User: An arginine sits in a loop of my target, a DUF1289 domain-containing protein, at a site it shares with several lysines and hydrophobic side chains. How does my 94-residue minibinder meet it?

Target: MPKLPSPCIDVCKYKRAGHCIACSMTKPQKKAFKSLKKEDQRHGFVQLVMAQQAQMGKFRAWPAVYEKKCRKKGVAVPHLPEG

Starting binder: SSIKKLWKKVMKDPKNALELYDFLKKKYGPPKNAKEGEKNLKAAIAAYEKAKSSDEKKKIILNALSILLDLMIGVGVSPKEVKDLADEAYDEYG

Predicted complex (target, then binder):
């Protein structure tokens, strides 16, 4: 089964109060993603990261870059939950 | 590189942010969110001209630099170059 790639897009500069300037994850969040064993867990984690980006702002480049990662792996990009 | 030269100019005065923005558009093509990016940079420049304190000015410069970093990521500037520029910006103003 194809699996969702990490939200990390290889910038890894945690300059925004411990959050990556490119993907918004903290270092613990990046590690936590690697430990996930089920695809629904990965899906929910990516949705969490997307919501975090929306709240923090200034992650406008990330969606297109992450979509490319997902396309390369043959998986659909998660949607933010409605409401 | 030309990005690094222009970056240092923005670091000194955010009025130069539009010159770097125009350079990125010419070299990499217009970004997906070009109109919004330009609007936000102009707003940052206007805020800088009105700022009264050093702390306020530093926050405005960092804001302009962060907008440009996000734009560079979006148009495909290499992650290595983005990392180096991020270090300069946040080491100075972060």
């Amino acid at each position: 089964m194809p699996k969702l790639p990490s939200p990390c897009i290889d910038v890894c500069k945690y300059k925004r109060a411990g959050h990556c300037i490119a993907c918004s994850m903290t270092k613990p969040q990046k590690k936590a993603f690697k430990s996930l064993k089920k695809e629904d867990q990965r899906h929910g984690f990516v949705q969490l990261v997307m919501a975090q980006q929306a709240q923090m702002g200034k992650f406008r480049a990330w969606p297109a870059v992450y979509e490319k990662k997902c396309r390369k792996k043959g998986v659909a990009v998660p949607h933010l939950p409605e409401g | 590189s030309s990005i690094k030269k222009l970056w240092k100019k923005v670091m000194k005065d955010p009025k130069n942010a539009l010159e770097l923005y125009d350079f990125l558009k010419k070299k990499y093509g217009p970004p997906k969110n070009a109109k919004e990016g330009e609007k936000n940079l102009k707003a940052a420049i206007a805020a800088y001209e009105k700022a009264k304190s050093s702390d306020e000015k530093k926050k405005i410069i960092l804001n302009a630099l962060s907008i440009l970093l996000d734009l560079m990521i979006g148009v495909g500037v290499s992650p290595k170059e983005v990392k180096d520029l991020a270090d300069e910006a946040y080491d100075e103003y972060g």

Model: That is the target's Arg60, which pairs with binder Glu36 on helix 3. Binder helix 4 lies against the target's Lys58, Arg60 and Ala61, and helix 5 against its Val11, Lys13, Lys15 and Ile21. All structures here, and all verdicts on binding, are computed rather than measured.

User: What does S66E do to binding?

Model: It is predicted to strengthen binding greatly. On binder helix 4, Ser66 only grazes the target's Lys58, while the longer, negative glutamate lies against it and forms a salt bridge, which probably explains the gain. This mutant becomes the best design so far.

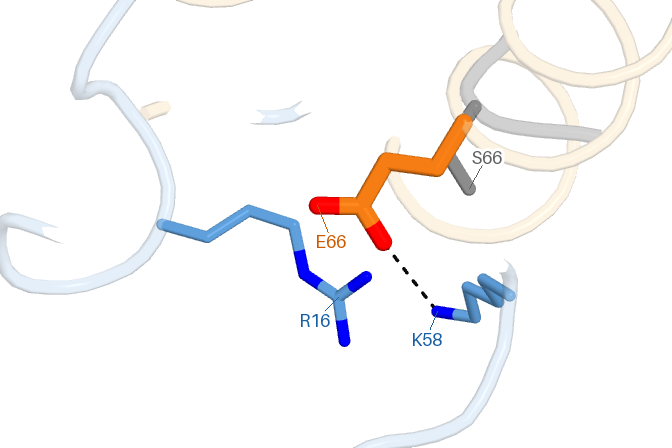
S66E beside target Arg16 and Lys58, with the old side chain gray, the new one orange and target residues blue. Here and below, any dashes link polar atoms that lie close in one sampled model; some don't hold up in repeat predictions, and the text doesn't count them.

User: Building on that, is E36D/E66S enhancing, neutral or detrimental?

Model: Strongly detrimental, by prediction. Binder Asp36 keeps the salt bridge to target Arg60 but loses the packing, and Ser66 gives up the bridge to target Lys58. Undoing the earlier gain likely accounts for much of the drop.

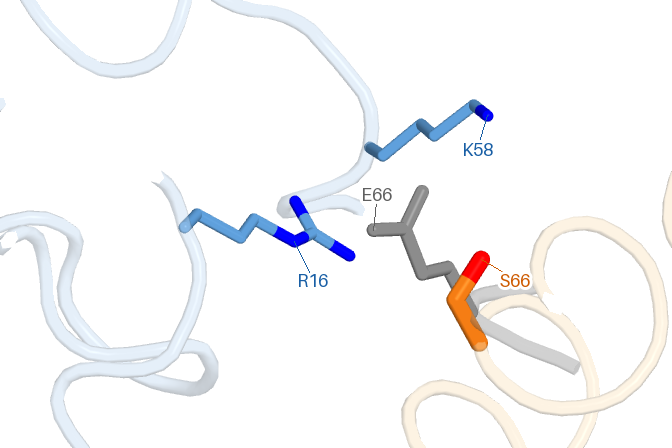
E66S with target Arg16 and Lys58.

User: My colleague thinks G74W binds more poorly than the best design so far. Is that true?

Model: Yes, the predictions agree. Gly74, on binder helix 4, scarcely reaches target Ala61, whereas tryptophan rests against both Ala61 and Arg60. The added contact does not explain the loss.

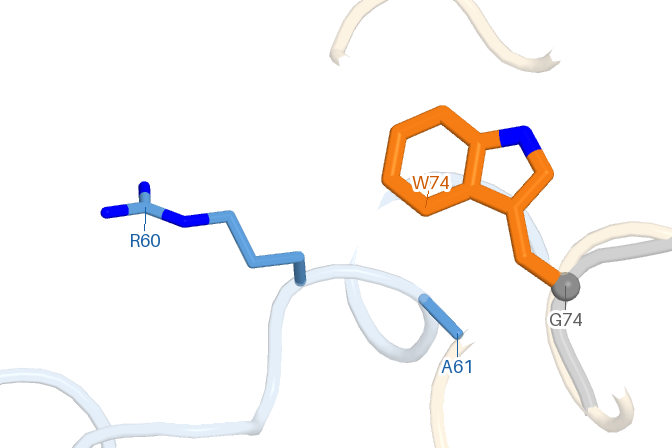
G74W with target Arg60 and Ala61.

User: Does K83R/Y90E make the binder less sticky?

Model: Yes, much less sticky in the model. On helix 5, Arg83 keeps the lysine's contacts and adds a hydrogen bond to the target's Asp10 backbone. Binder Glu90 forms a salt bridge with target Lys15 but loses the tyrosine's contacts with Arg16 and Ile21, and binder Asp87 loses its own bridge to Lys15. Removing the ring may be the main cost, though the mutations are not separated.

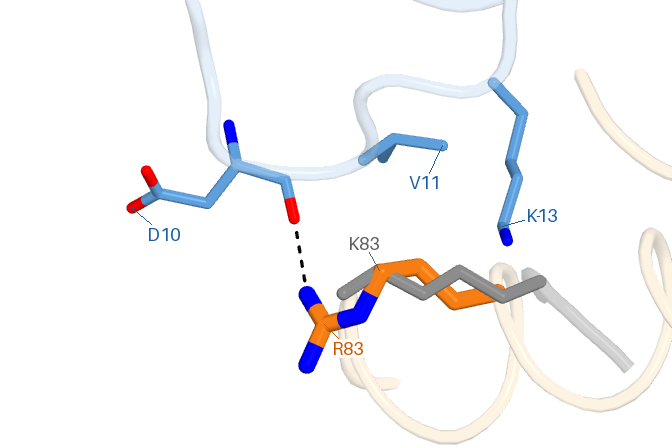
K83R with target Asp10, Val11 and Lys13.

User: Does E36K/G74A improve or worsen binding?

Model: It worsens predicted binding. Binder Lys36 puts a positive charge beside target Arg60, plausibly turning attraction into repulsion. Binder Ala74 gains contact with target Ala61, but the hydrogen bond from binder Asn63 to target Lys58 disappears.

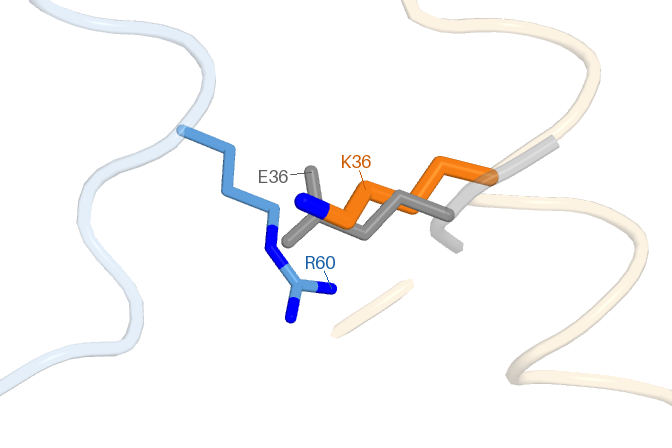
E36K with target Arg60.

User: Does N33L/E66Q weaken or strengthen the binder's grip?

Model: It is expected to weaken it. In a binder loop, Leu33 leans on target Arg60 as the asparagine does. Uncharged Gln66 cannot keep the salt bridge to target Lys58, and binder Asp70 loses its hydrogen bonds to the backbone of target Arg60 and Ala61. Those losses seem the likely cause.

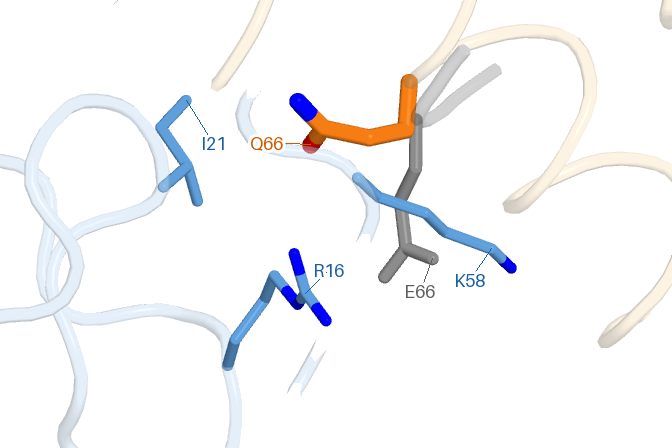
E66Q with target Arg16, Ile21 and Lys58.

User: What happens to binding with N33D/L69K?

Model: Predicted binding falls sharply. Beforehand, binder Asn33 contacts target Arg60, and Leu69 on helix 4 brushes target Ile21. The mutant cannot be placed reliably, so its contacts offer no explanation, though another lysine may be unwelcome at this positive site.

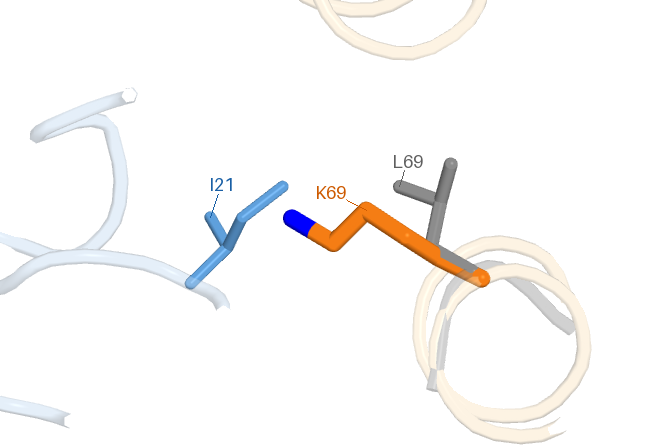
L69K laid onto the earlier design's pose, with target Ile21.

User: How would you classify the effect of Y90R on affinity?

Model: Severely detrimental, as computed. Binder Tyr90 lies across the target's Lys15, Arg16 and Ile21, and with arginine no dependable bound arrangement emerges. Together with the Glu90 mutant, this suggests the patch prefers an aromatic ring to a charge.

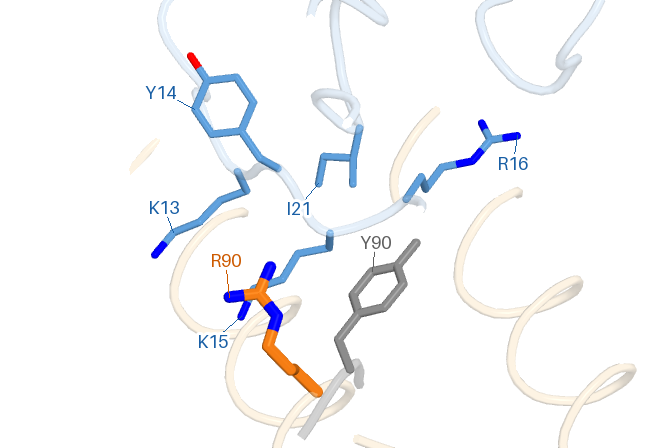
Y90R laid onto the earlier design's pose, with target Lys13, Tyr14, Lys15, Arg16 and Ile21.

User: Would my colleague be right to rank E66M/D70E below the best design so far?

Model: Yes, its predicted binding is far poorer. Methionine removes the charge that pairs with target Lys58, and glutamate lengthens the side chain that hydrogen-bonds to the target backbone at Arg60 and Ala61. Either could matter, but the modelled complex is too uncertain to show new contacts.

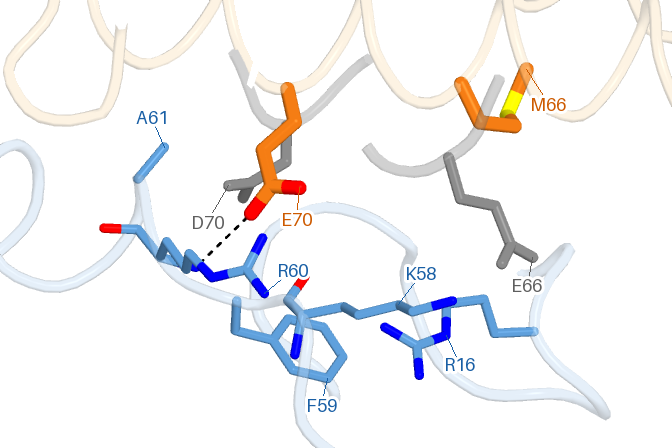
E66M/D70E with target Arg16, Lys58, Phe59, Arg60 and Ala61.

User: With N33Y/K83A, does the binder become less sticky?

Model: No, it is predicted to become stickier. Binder Tyr33 reaches target Ala61 as well as Arg60. The small Ala83 keeps contact with target Lys13 and releases Val11, while binder Pro79, Val82 and Asp87 settle against target Asp10, Val11 and Lys13, respectively. Helix 5 may sit more snugly, but neither mutation can be credited alone. Both are carried forward.

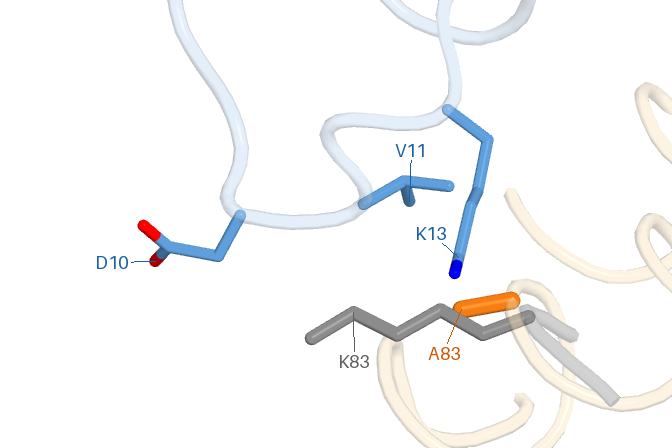
K83A with target Asp10, Val11 and Lys13.

User: Can you tell me whether I73Y improves or worsens binding?

Model: It worsens it in the prediction. Ile73, on binder helix 4, contacts target Ala22 and Ala61. Tyrosine leaves Ala22, spreads over the target's Ile9, Val11, Phe59, Ala61 and Val65, and hydrogen-bonds to the Ile9 backbone. However, binder Asn63 loses its hydrogen bond to target Lys58, and binder Glu66 and Val82 lose packing, so the ring may crowd the interface.

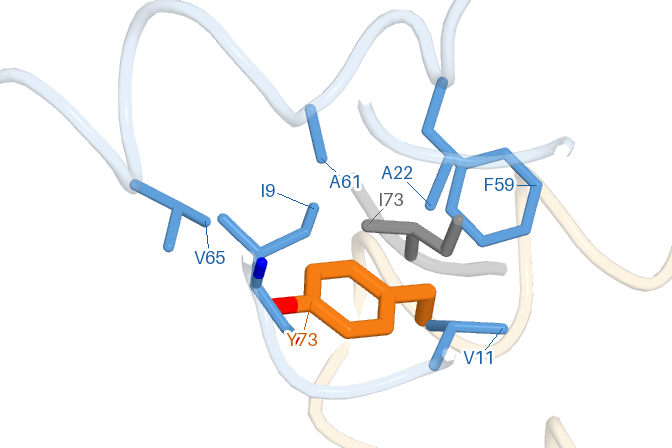
I73Y with target Ile9, Val11, Ala22, Phe59, Ala61 and Val65.

User: What does A83V do?

Model: It greatly weakens modelled binding. Valine adds contact with target Val11, but binder Pro79 leaves target Asp10, and binder Asp87 loses its packing against target Lys13 and its salt bridge to Lys15. A side chain branching so near the backbone may shift helix 5.

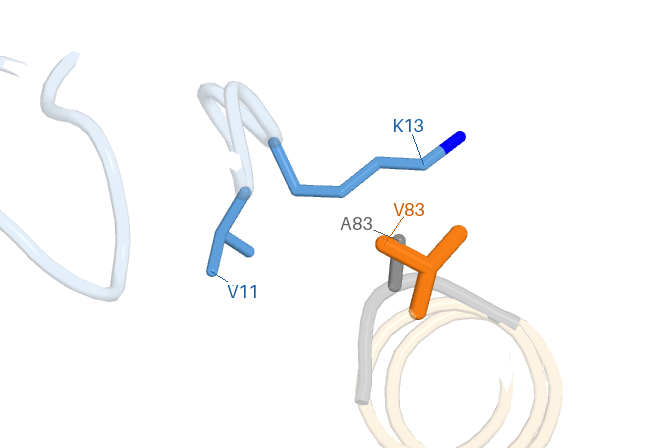
A83V with target Val11 and Lys13.

User: Is A83Q enhancing, neutral or detrimental?

Model: About neutral for predicted affinity, so Ala83 stays. Glutamine adds packing and a backbone hydrogen bond at target Val11, perhaps offsetting the packing lost by binder Pro79, Val82 and Asp87. Unlike valine, it preserves the bridge from Asp87 to target Lys15, which may be why it is tolerated.

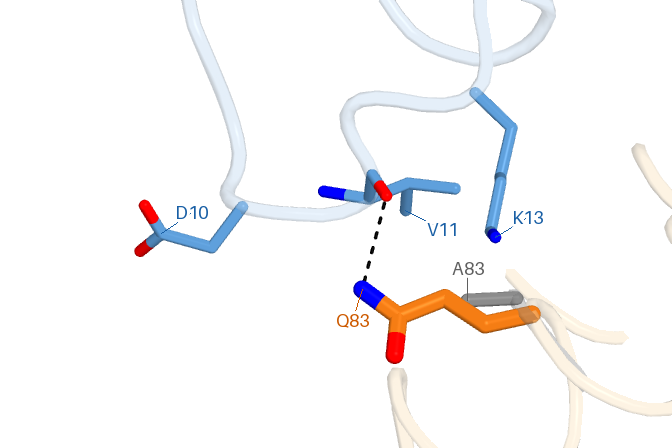
A83Q with target Asp10, Val11 and Lys13.

User: Does A86M/D87E bind more poorly than the best design so far, as my colleague suspects?

Model: Yes, far more poorly by prediction. On binder helix 5, Ala86 just skims target Ile21, and Asp87 bridges target Lys13 and Lys15. Longer side chains might spoil that fit, but the mutant has no trustworthy placement to confirm it.

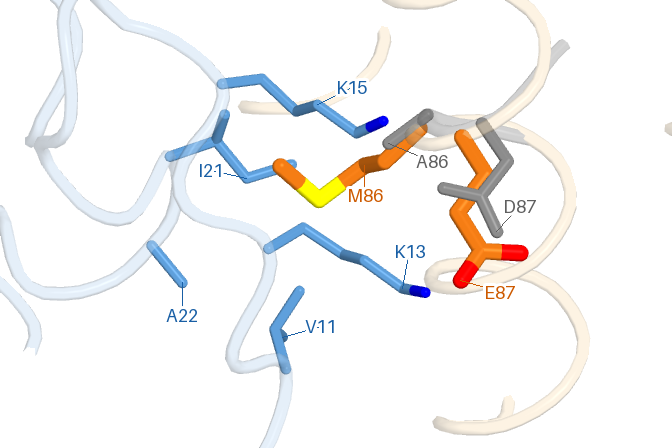
A86M/D87E laid onto the earlier design's pose, with target Val11, Lys13, Lys15, Ile21 and Ala22.

User: Is the binder less sticky with G37V/N40D?

Model: No, it is computed to be stickier. Neither original residue, both on binder helix 3, touches the target consistently. Val37 now grazes target Arg60 and Asp40 forms a salt bridge with it. Binder Ile73 also gains target Val11, while binder Tyr33 loses target Ala61. The new charge pair is a plausible cause, although it is not tested alone. Both mutations are kept.

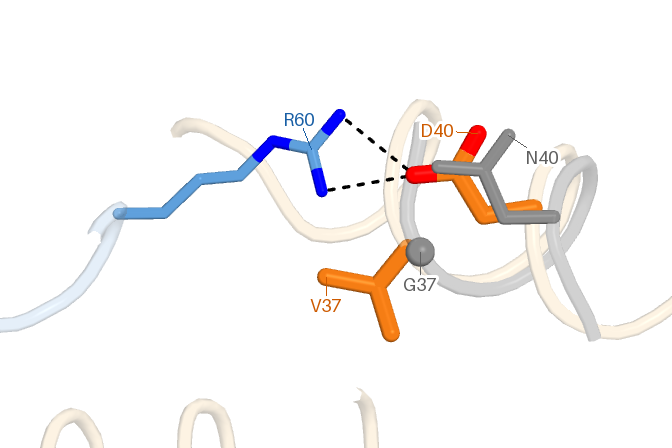
G37V/N40D with target Arg60.

User: Does D40Y/Y90D loosen or tighten the grip?

Model: It loosens the predicted grip. Binder Tyr40 loses the salt bridge to target Arg60 and hardly touches it, while binder Asp90 gains a bridge to target Lys15 but lets go of Ile21. Either loss may outweigh the contacts gained elsewhere, including a bridge from binder Glu66 to target Arg16.

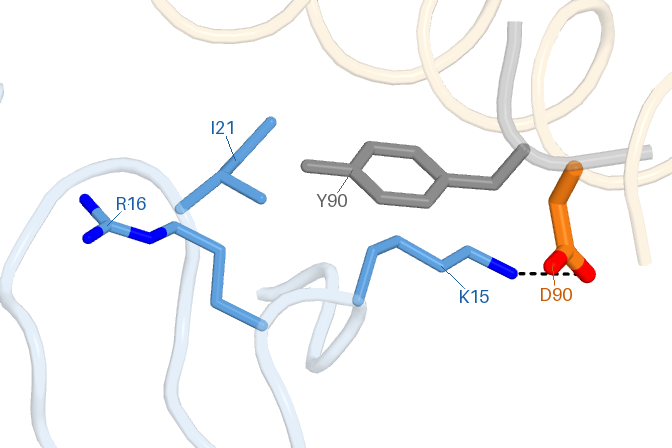
Y90D with target Lys15, Arg16 and Ile21.

User: Which design is best overall?

Model: The N33Y/G37V/N40D/S66E/K83A mutant, which is predicted to bind far better than the start and has a confidently modelled interface.

Its sequence: SSIKKLWKKVMKDPKNALELYDFLKKKYGPPKYAKEVEKDLKAAIAAYEKAKSSDEKKKIILNALEILLDLMIGVGVSPKEVADLADEAYDEYG

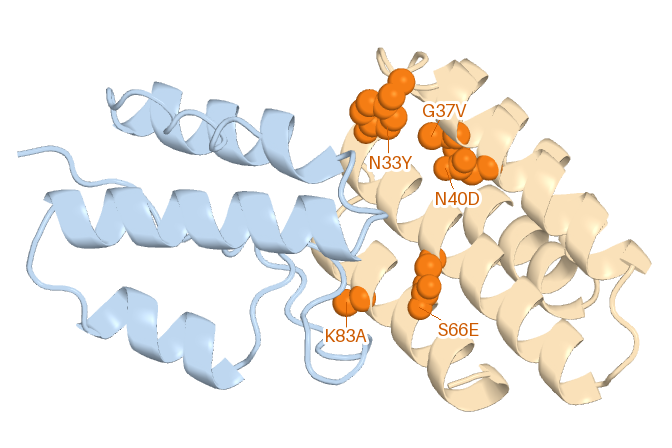
The final complex, with the target pale blue, the binder pale orange and side chains that differ from the start as orange spheres.

User: What does this target want from a binder?

Model: The predictions favor acidic side chains placed to meet its positive loops. The clearest case is binder Glu66 against target Lys58. Binder Asp40 likewise pairs with target Arg60, and binder Asp87 with target Lys13 and Lys15, while binder Asn63 and Asp70 supply hydrogen bonds. Around these, the favored binder has an aromatic Tyr90 over target Ile21, a moderately sized hydrophobic Ile73, and Tyr33 together with a small Ala83, where glutamine is also tolerated.

They disfavor a positive charge beside target Arg60, bulky rings at binder positions 73 and 74, valine at 83, and a charge in place of Tyr90. Extra contacts alone do not ensure better predicted binding, especially when existing salt bridges or hydrogen bonds are lost in exchange.